# A nanobody against a regulator of ribonuclease activity B domain

A phenylalanine sits in a loop near the end of the target chain, beside strands and loops rich in acidic residues and tyrosines. The target is a regulator of ribonuclease activity B domain-containing protein from Gammaproteobacteria, and the binder is a 118-residue nanobody.

Target sequence: MNFPDDTDGDVLRSLDESGFDFSKPTTIDFNIDFVSWPPHPDAISKLKEFAGAVEIYEPDEEYSGYVLFNIHQILSYELVIDTQENVTTLMAEYGGVCESWGVFS

Starting nanobody: QVQLVESGGGMVQPGGSLRLSCAASGFTFRRSLMSWVRRAPGKGPEWVSTIRPRGLTTNYADSVKGRFTISRDNAKNTLYLQMNSLKPEDTALYYCAAQDLKHFDQHWGQGTQVTVSS

Predicted starting complex, target first:
């Protein structure tokens, strides 16, 4: 498969080289970082409205906090780009950015 | 340094039970997605089960649903697999795997052997 030469394309290319099955729906996790913790309650409410459910991981001494959601769909470059862009736009007023994702392979 | 050490494997007759454990160190276990993956003789890896960091969501391969139960103890940094109603086709080397949900790095153990035979 051909993927663009960018960070998301690099991840997809690596999955393809490892034998990932792009023909089946999979659970795709998306990570949202916030400039300050905790995120505004309205940010969480909007994310739940968008994705149905979220997972919140509180910061500790070693790691920053983050919020995570997932979708169960056919993995594609366009899906990943559109999802990250839409969620970042939705979270912008709360200082949130969605720019990382992964699947278990 | 990251370590995942599986234990609890052994020989058992069909219909028997085993409980596998995976002791984790060197990474933040409570923030990691944990999985069991098995390799039967002469076959590639087969995903068995996954549990999310807080233990609230679990998933199973169709071949093990209703017979296997994944669980975790975040206070002890330990992953478990309770295997009941074991069948000869469950014979495999069982690996513990971890994936960080921030950067999605993966780590693997060396496996513990489960043999189900008469």
């Amino acid at each position: 498969m051909n993927f663009p030469d960018d960070t998301d394309g690099d991840v997809l290319r690596s999955l393809d080289e490892s034998g990932f099955d792009f023909s089946k729906p999979t659970t795709i996790d998306f990570n949202i970082d916030f400039v300050s913790w905790p995120p505004h309650p309205d940010a969480i409410s909007k994310l739940k409205e968008f994705a149905g459910a979220v997972e919140i991981y509180e910061p500790d001494e070693e790691y920053s906090g983050y919020v995570l959601f997932n979708i169960h769909q056919i993995l594609s470059y366009e899906l990943v780009i559109d999802t990250q862009e839409n969620v970042t736009t939705l979270m912008a007023e709360y200082g949130g950015v969605c720019e990382s994702w992964g699947v278990f392979s | 340094q990251v370590q995942l050490v599986e234990s609890g494997g052994g020989m058992v007759q069909p219909g028997g039970s085993l409980r596998l454990s995976c002791a984790a160190s060197g990474f933040t276990f409570r923030r990691s997605l944990m999985s069991w993956v098995r390799r039967a003789p002469g076959k590639g890896p087969e995903w068995v089960s996954t549990i999310r960091p807080r233990g609230l969501t679990t998933n199973y391969a169709d071949s093990v649903k209703g017979r296997f139960t994944i669980s975790r103890d975040n206070a002890k940094n330990t992953l478990y697999l309770q295997m009941n109603s074991l069948k000869p086709e469950d014979t495999a080397l069982y690996y513990c795997a971890a994936q960080d949900l921030k950067h999605f790095d993966q780590h693997w153990g060396q496996g513990t052997q489960v043999t189900v035979s008469s």

All structures and binding outcomes here are computed, not measured. Numbering runs sequentially along each chain rather than following an antibody scheme, and both chains have a Phe104. Each variant is built from, and compared with, the best design so far, called the working design.

## The CDR2 and CDR3 contacts

The first variant combines P53F and F104Y. Pro53 in CDR2 rests on target Tyr57, while binder Phe104 in CDR3 lies against target Asp29, Ser100, Trp101 and Gly102. The result is a large loss in predicted binding. No reliable pose emerges; either larger side chain may crowd its site.

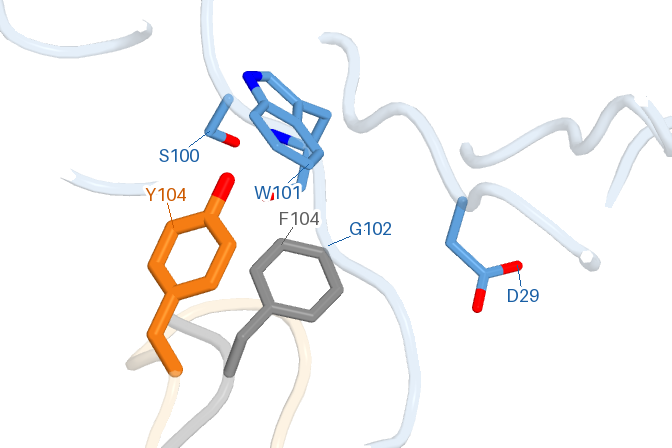
F104Y overlaid on the earlier pose, with the old side chain gray, the new one orange, and target Asp29, Ser100, Trp101 and Gly102 blue. These views use one predicted model apiece and draw its polar contacts as dashes; some don't hold up in repeat predictions, and the text doesn't count them.

Q99R and Q106F replace CDR3 glutamines that touch target Phe104; Gln99 also hydrogen-bonds to the backbone of target Val103. In the prediction, this looks like a step backward. The complex cannot be modelled confidently, and neither change can be singled out.

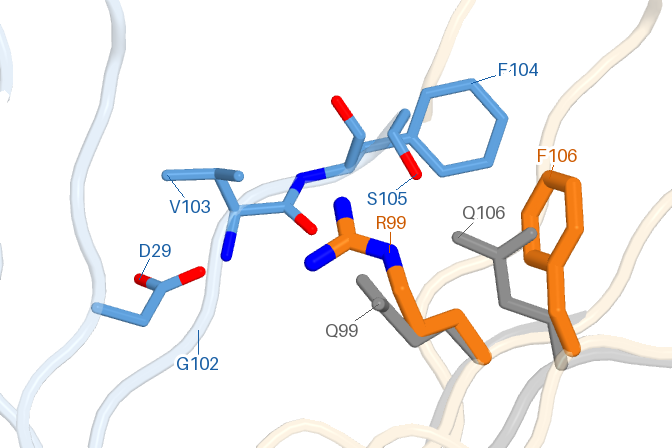
Q99R and Q106F overlaid on the earlier pose, near target Val103, Phe104 and Ser105.

L33F alters a CDR1 leucine that grazes target Asp29 and Phe104, and R52Y replaces a CDR2 arginine salt-bridged to target Asp29 and Glu55. The binder ends up with about the same predicted affinity, and neither change is kept. In a shifted pose, Tyr52 hydrogen-bonds to target Asp29 and Phe33 meets target Leu68 and Phe104. These and other new contacts may offset the lost ones.

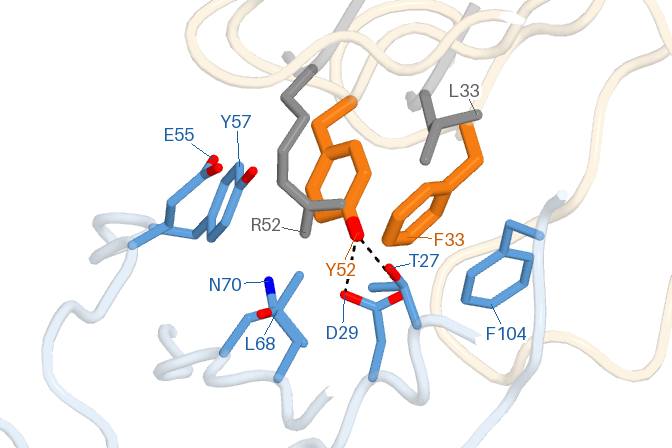
R52Y and L33F with target Asp29, Glu55, Leu68 and Phe104.

## Around the target's acidic strand and loop

R30Y replaces a CDR1 arginine that forms a salt bridge with target Asp60. The computed verdict is greatly weakened binding. With no dependable pose, the cause is unclear: the aromatic ring could matter as much as the missing charge.

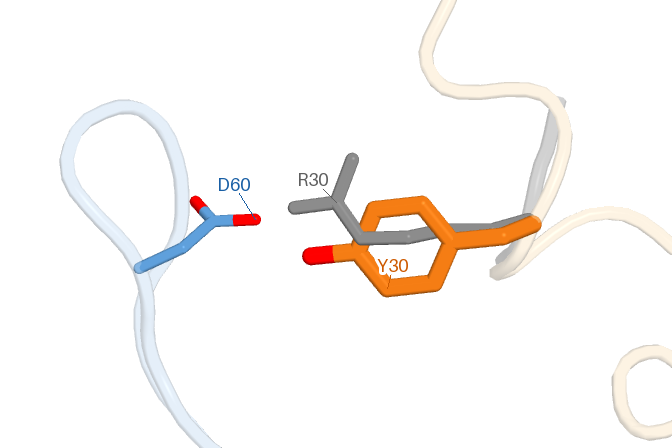
R30Y overlaid on the earlier pose, beside target Asp60.

R30K alters the same arginine, together with R54I in CDR2, where Arg54 hydrogen-bonds to the backbone of target Ile56. This variant is predicted to be a far better binder and becomes the working design. Ile54 lies along target Glu55, Ile56 and Tyr57, and binder Lys102 gains a backbone hydrogen bond to target Asn31. Lys30 has no lasting contact, so its position's salt bridge appears dispensable. Nonpolar packing against the strand plausibly explains the gain, although neither change is tested alone.

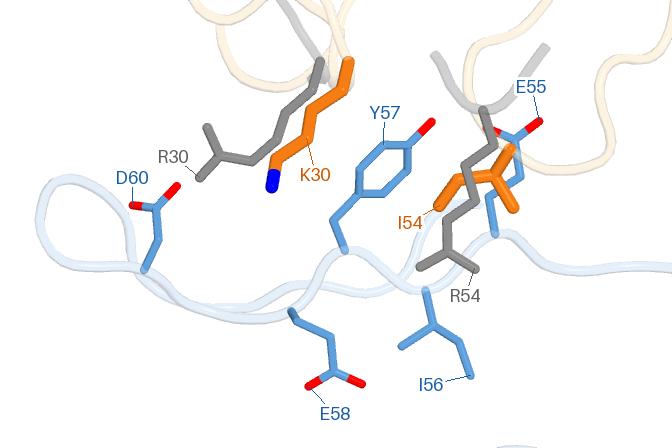
R54I and R30K with target Glu55, Ile56, Tyr57 and Asp60.

R52G and L101G remove the arginine bridging target Asp29 and Glu55 and a CDR3 leucine touching target Leu68. With these changes, predicted affinity drops steeply. No convincing pose remains, perhaps because glycines both remove side-chain contacts and loosen the loops.

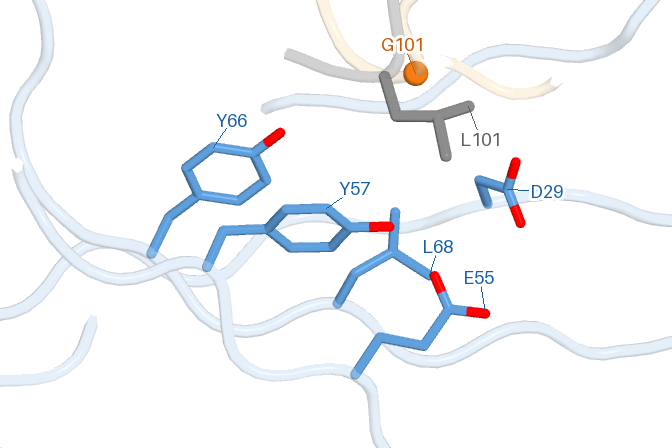
L101G overlaid on the earlier pose, near target Tyr57, Tyr66 and Leu68.

G55T in CDR2 and H103T in CDR3 alter residues with no consistent target contact. The result is a gain in predicted binding, and both are carried forward. Thr55 touches and hydrogen-bonds to target Glu55, and binder Gln106 gains a hydrogen bond to the backbone of target Ser105. Thr103 finds no steady partner here, making Thr55 the likelier contributor, though an indirect effect through CDR3 is possible.

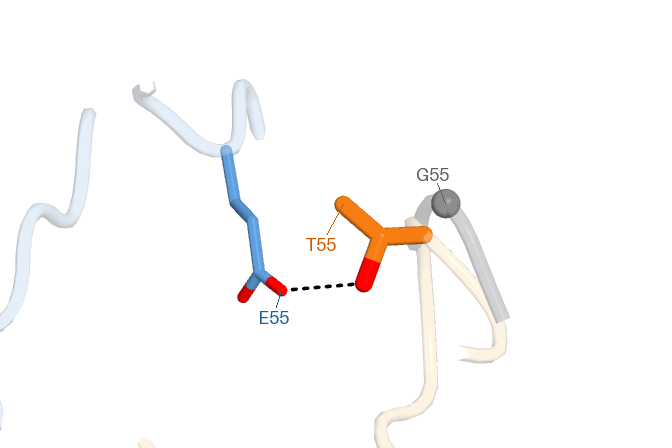
G55T beside target Glu55.

## The target's terminal loop and neighboring strands

Q106P replaces the glutamine that touches target Phe104 and bonds to target Ser105. The prediction looks like a long step backward. Pro106 holds neither contact. Proline also restricts the backbone and lacks an amide hydrogen, so it may distort the base of CDR3.

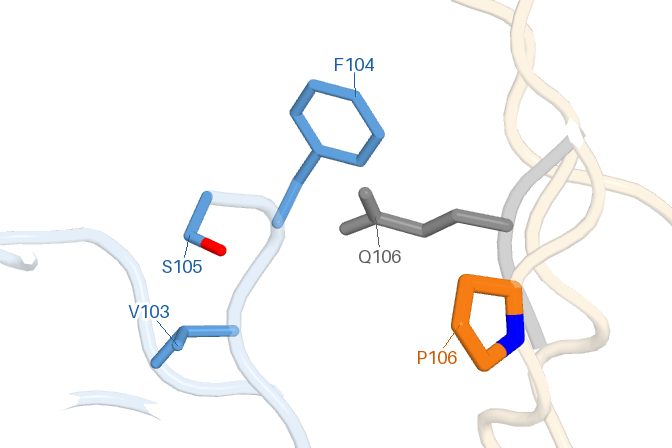
Q106P with target Val103, Phe104 and Ser105.

R52L puts leucine in place of the arginine paired with target Asp29 and Glu55. The nanobody ends up binding far worse in the model, with no trustworthy pose. The likely reason is that leucine offers these carboxylates neither charge nor a hydrogen bond.

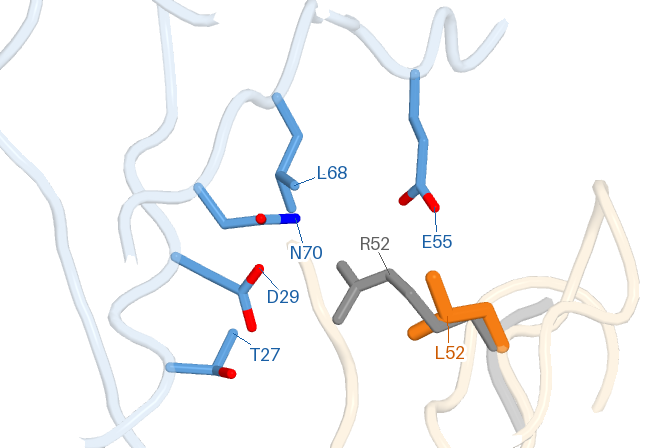
R52L overlaid on the earlier pose, near target Asp29 and Glu55.

R52S shortens that same side chain, while Q106K replaces the glutamine beside target Phe104 and Ser105. Predicted binding is sharply weakened, and the pose is uncertain. Serine is probably too short to span the two acids, but the lysine may share responsibility.

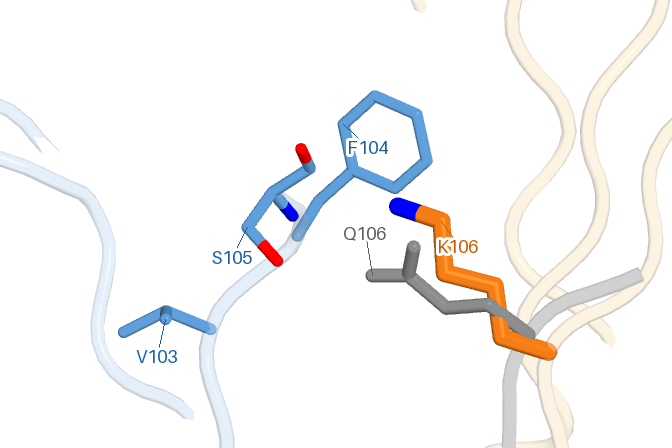
Q106K overlaid on the earlier pose, near target Val103, Phe104 and Ser105.

T28R alters a CDR1 threonine that only brushes target Glu62 and Tyr63, and T55H replaces the threonine bonded to target Glu55. This variant is predicted to be about as good a binder as the working design, which stays unchanged. Arg28 leans on target Tyr63 and His55 bonds to the backbone of target Val54, while binder Gln106 loses its bond to target Ser105. Gains and losses seem to cancel.

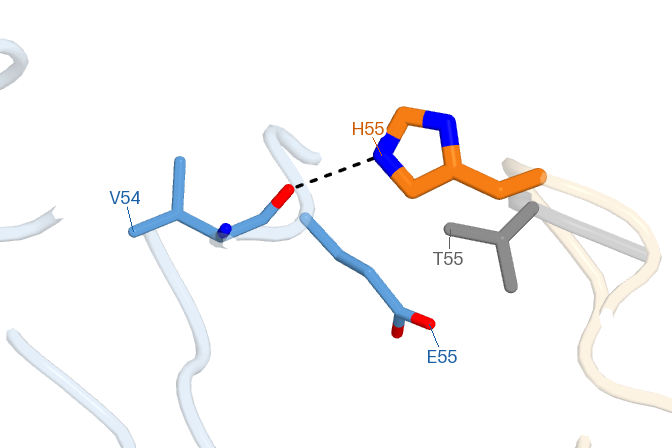
T55H with target Val54 and Glu55.

K102M and F104L both fall in CDR3. Lys102 forms a salt bridge with target Asp33 and contacts target Asn31 and Tyr66; binder Phe104 covers target Asp29, Asn31, Trp101 and Gly102. With both replaced, expected affinity falls sharply. No pose is well supported, and losing the charge, the ring or both could be responsible.

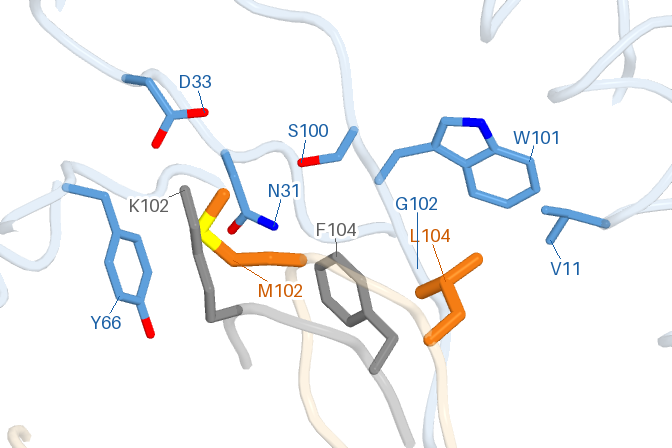
F104L and K102M with target Asn31, Asp33, Tyr66, Trp101 and Gly102.

## Packing and charge across the three CDRs

I54L reshapes the side chain against target Glu55 and Tyr57, and Q106N shortens the one reaching target Phe104 and Ser105. The predicted result is parity, and neither is adopted. Leu54 keeps both partners, suggesting that either aliphatic shape fits. Asn106 scarcely reaches the target, and binder Thr55 loses its hydrogen bond. This tolerance suggests that proline at 106 costs more than the glutamine's contacts alone.

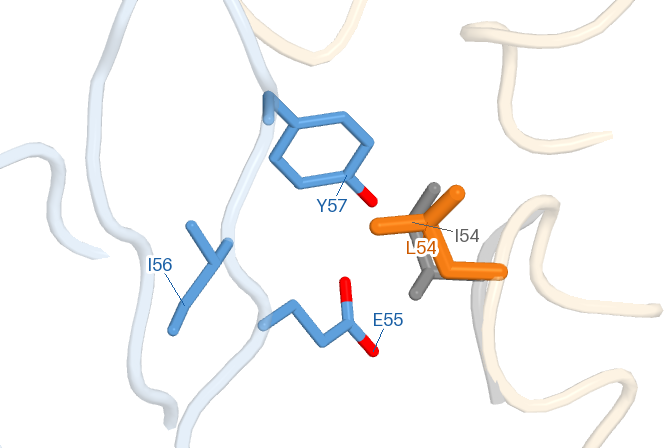
I54L against target Glu55, Ile56 and Tyr57.

F104L alone replaces the binder ring lying over target Asp29, Asn31, Trp101 and Gly102. In the model, this looks like a major setback. Leu104 retains only target Gly102, binder Val37 and Ala97 lose touch with target Phe104, and binder Arg31 loses a salt bridge to target Asp60. A broad ring probably covers the flat surface around a glycine better than a branched side chain can.

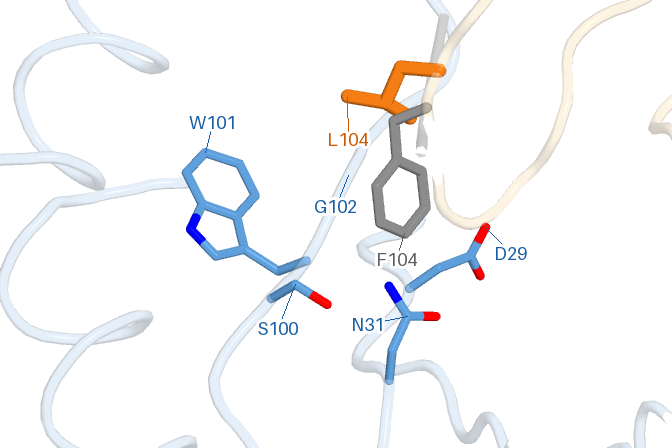
F104L with target Asp29, Asn31, Trp101 and Gly102.

R31K changes the CDR1 arginine that touches target Tyr57, bonds to the backbone of target Glu58 and pairs with target Asp60. The nanobody ends up with better predicted binding, and the change is kept. Lys31 preserves all these interactions, while binder Asp100 settles against target Tyr63, despite nearing the like-charged target Glu62. The slimmer lysine may let its neighbors fit more closely, though the contacts do not fully explain the gain.

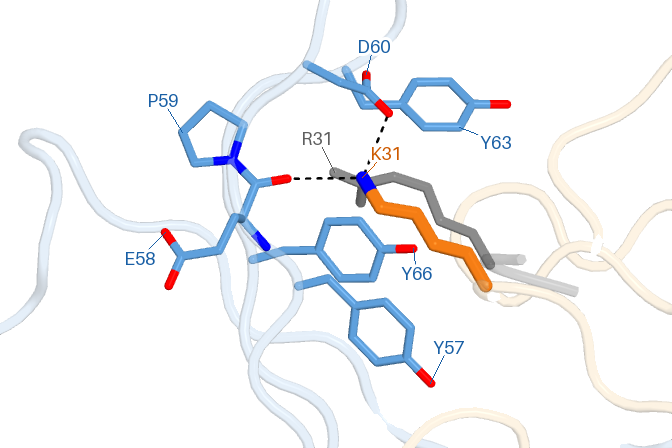
R31K with target Tyr57, Glu58, Asp60 and Tyr63.

R52P substitutes proline for the arginine between target Asp29 and Glu55. The computed verdict is much weaker binding, without a credible pose. Proline cannot hydrogen-bond to either acid and may also bend CDR2.

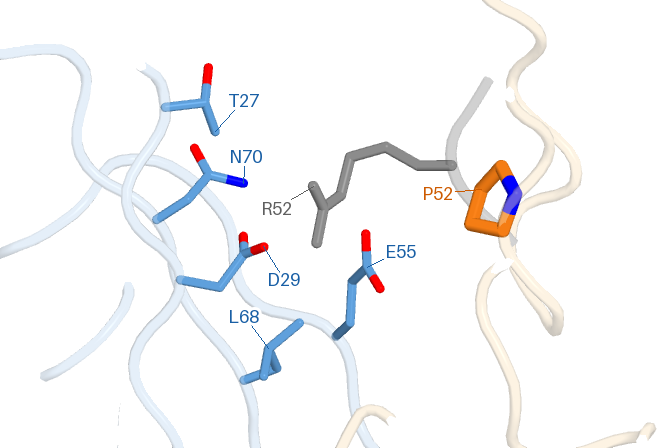
R52P near target Asp29 and Glu55.

S35N alters a CDR1 serine touching target Phe104, and F104M replaces the binder ring over target Asp29, Asn31, Trp101 and Gly102. This variant is predicted to be a worse binder than the working design. Asn35 maintains its contact, but Met104 reaches only target Trp101 and Gly102. Reduced coverage is a plausible cause, as with leucine, though Asn35 may contribute.

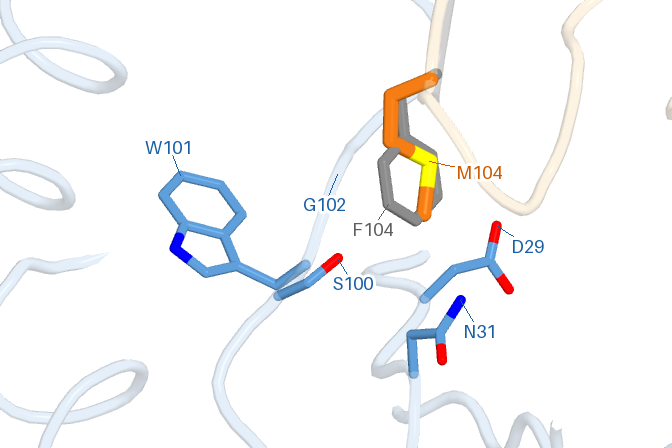
F104M with target Asp29, Asn31, Trp101 and Gly102.

## The interface as a whole

The best design carries R30K, R31K, R54I, G55T and H103T. Its interface is confidently modelled, and it is predicted to bind far better than the start.

Final nanobody: QVQLVESGGGMVQPGGSLRLSCAASGFTFKKSLMSWVRRAPGKGPEWVSTIRPITLTTNYADSVKGRFTISRDNAKNTLYLQMNSLKPEDTALYYCAAQDLKTFDQHWGQGTQVTVSS

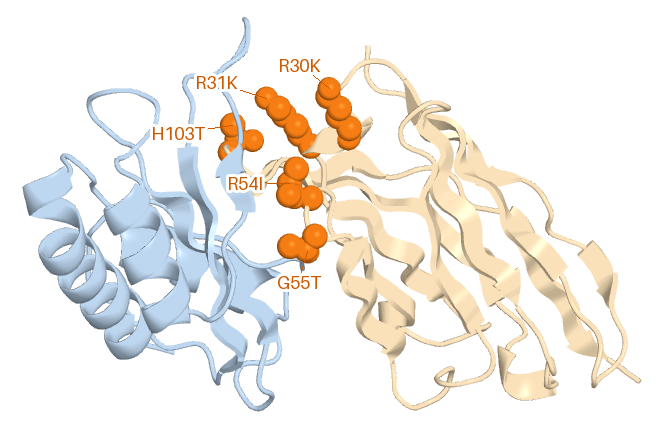
The final complex, with the target pale blue, the binder pale orange and side chains differing from the start as orange spheres.

The predictions favor a binder that surrounds target Phe104, here with Ser35, Val37, Trp47, Ala97, Gln99, Gln106 and Trp108, and lays its own Phe104 over target Trp101 and Gly102. They also favor well-placed positive charges: Arg52 between target Asp29 and Glu55, Lys31 at target Asp60, and Lys102 at target Asp33. Along the target strand from Glu55 to Tyr57, the preferred designs have Pro53, an aliphatic residue at 54 and a hydrogen-bonding one at 55.

The changes to avoid in the binder are tyrosine at 30, proline at 106, leucine at 104, and small or aliphatic residues at 52. Tyrosine, which can still reach and hydrogen-bond to an acid, is the only tested replacement for Arg52 that holds predicted binding level, and it does so alongside L33F in a shifted pose.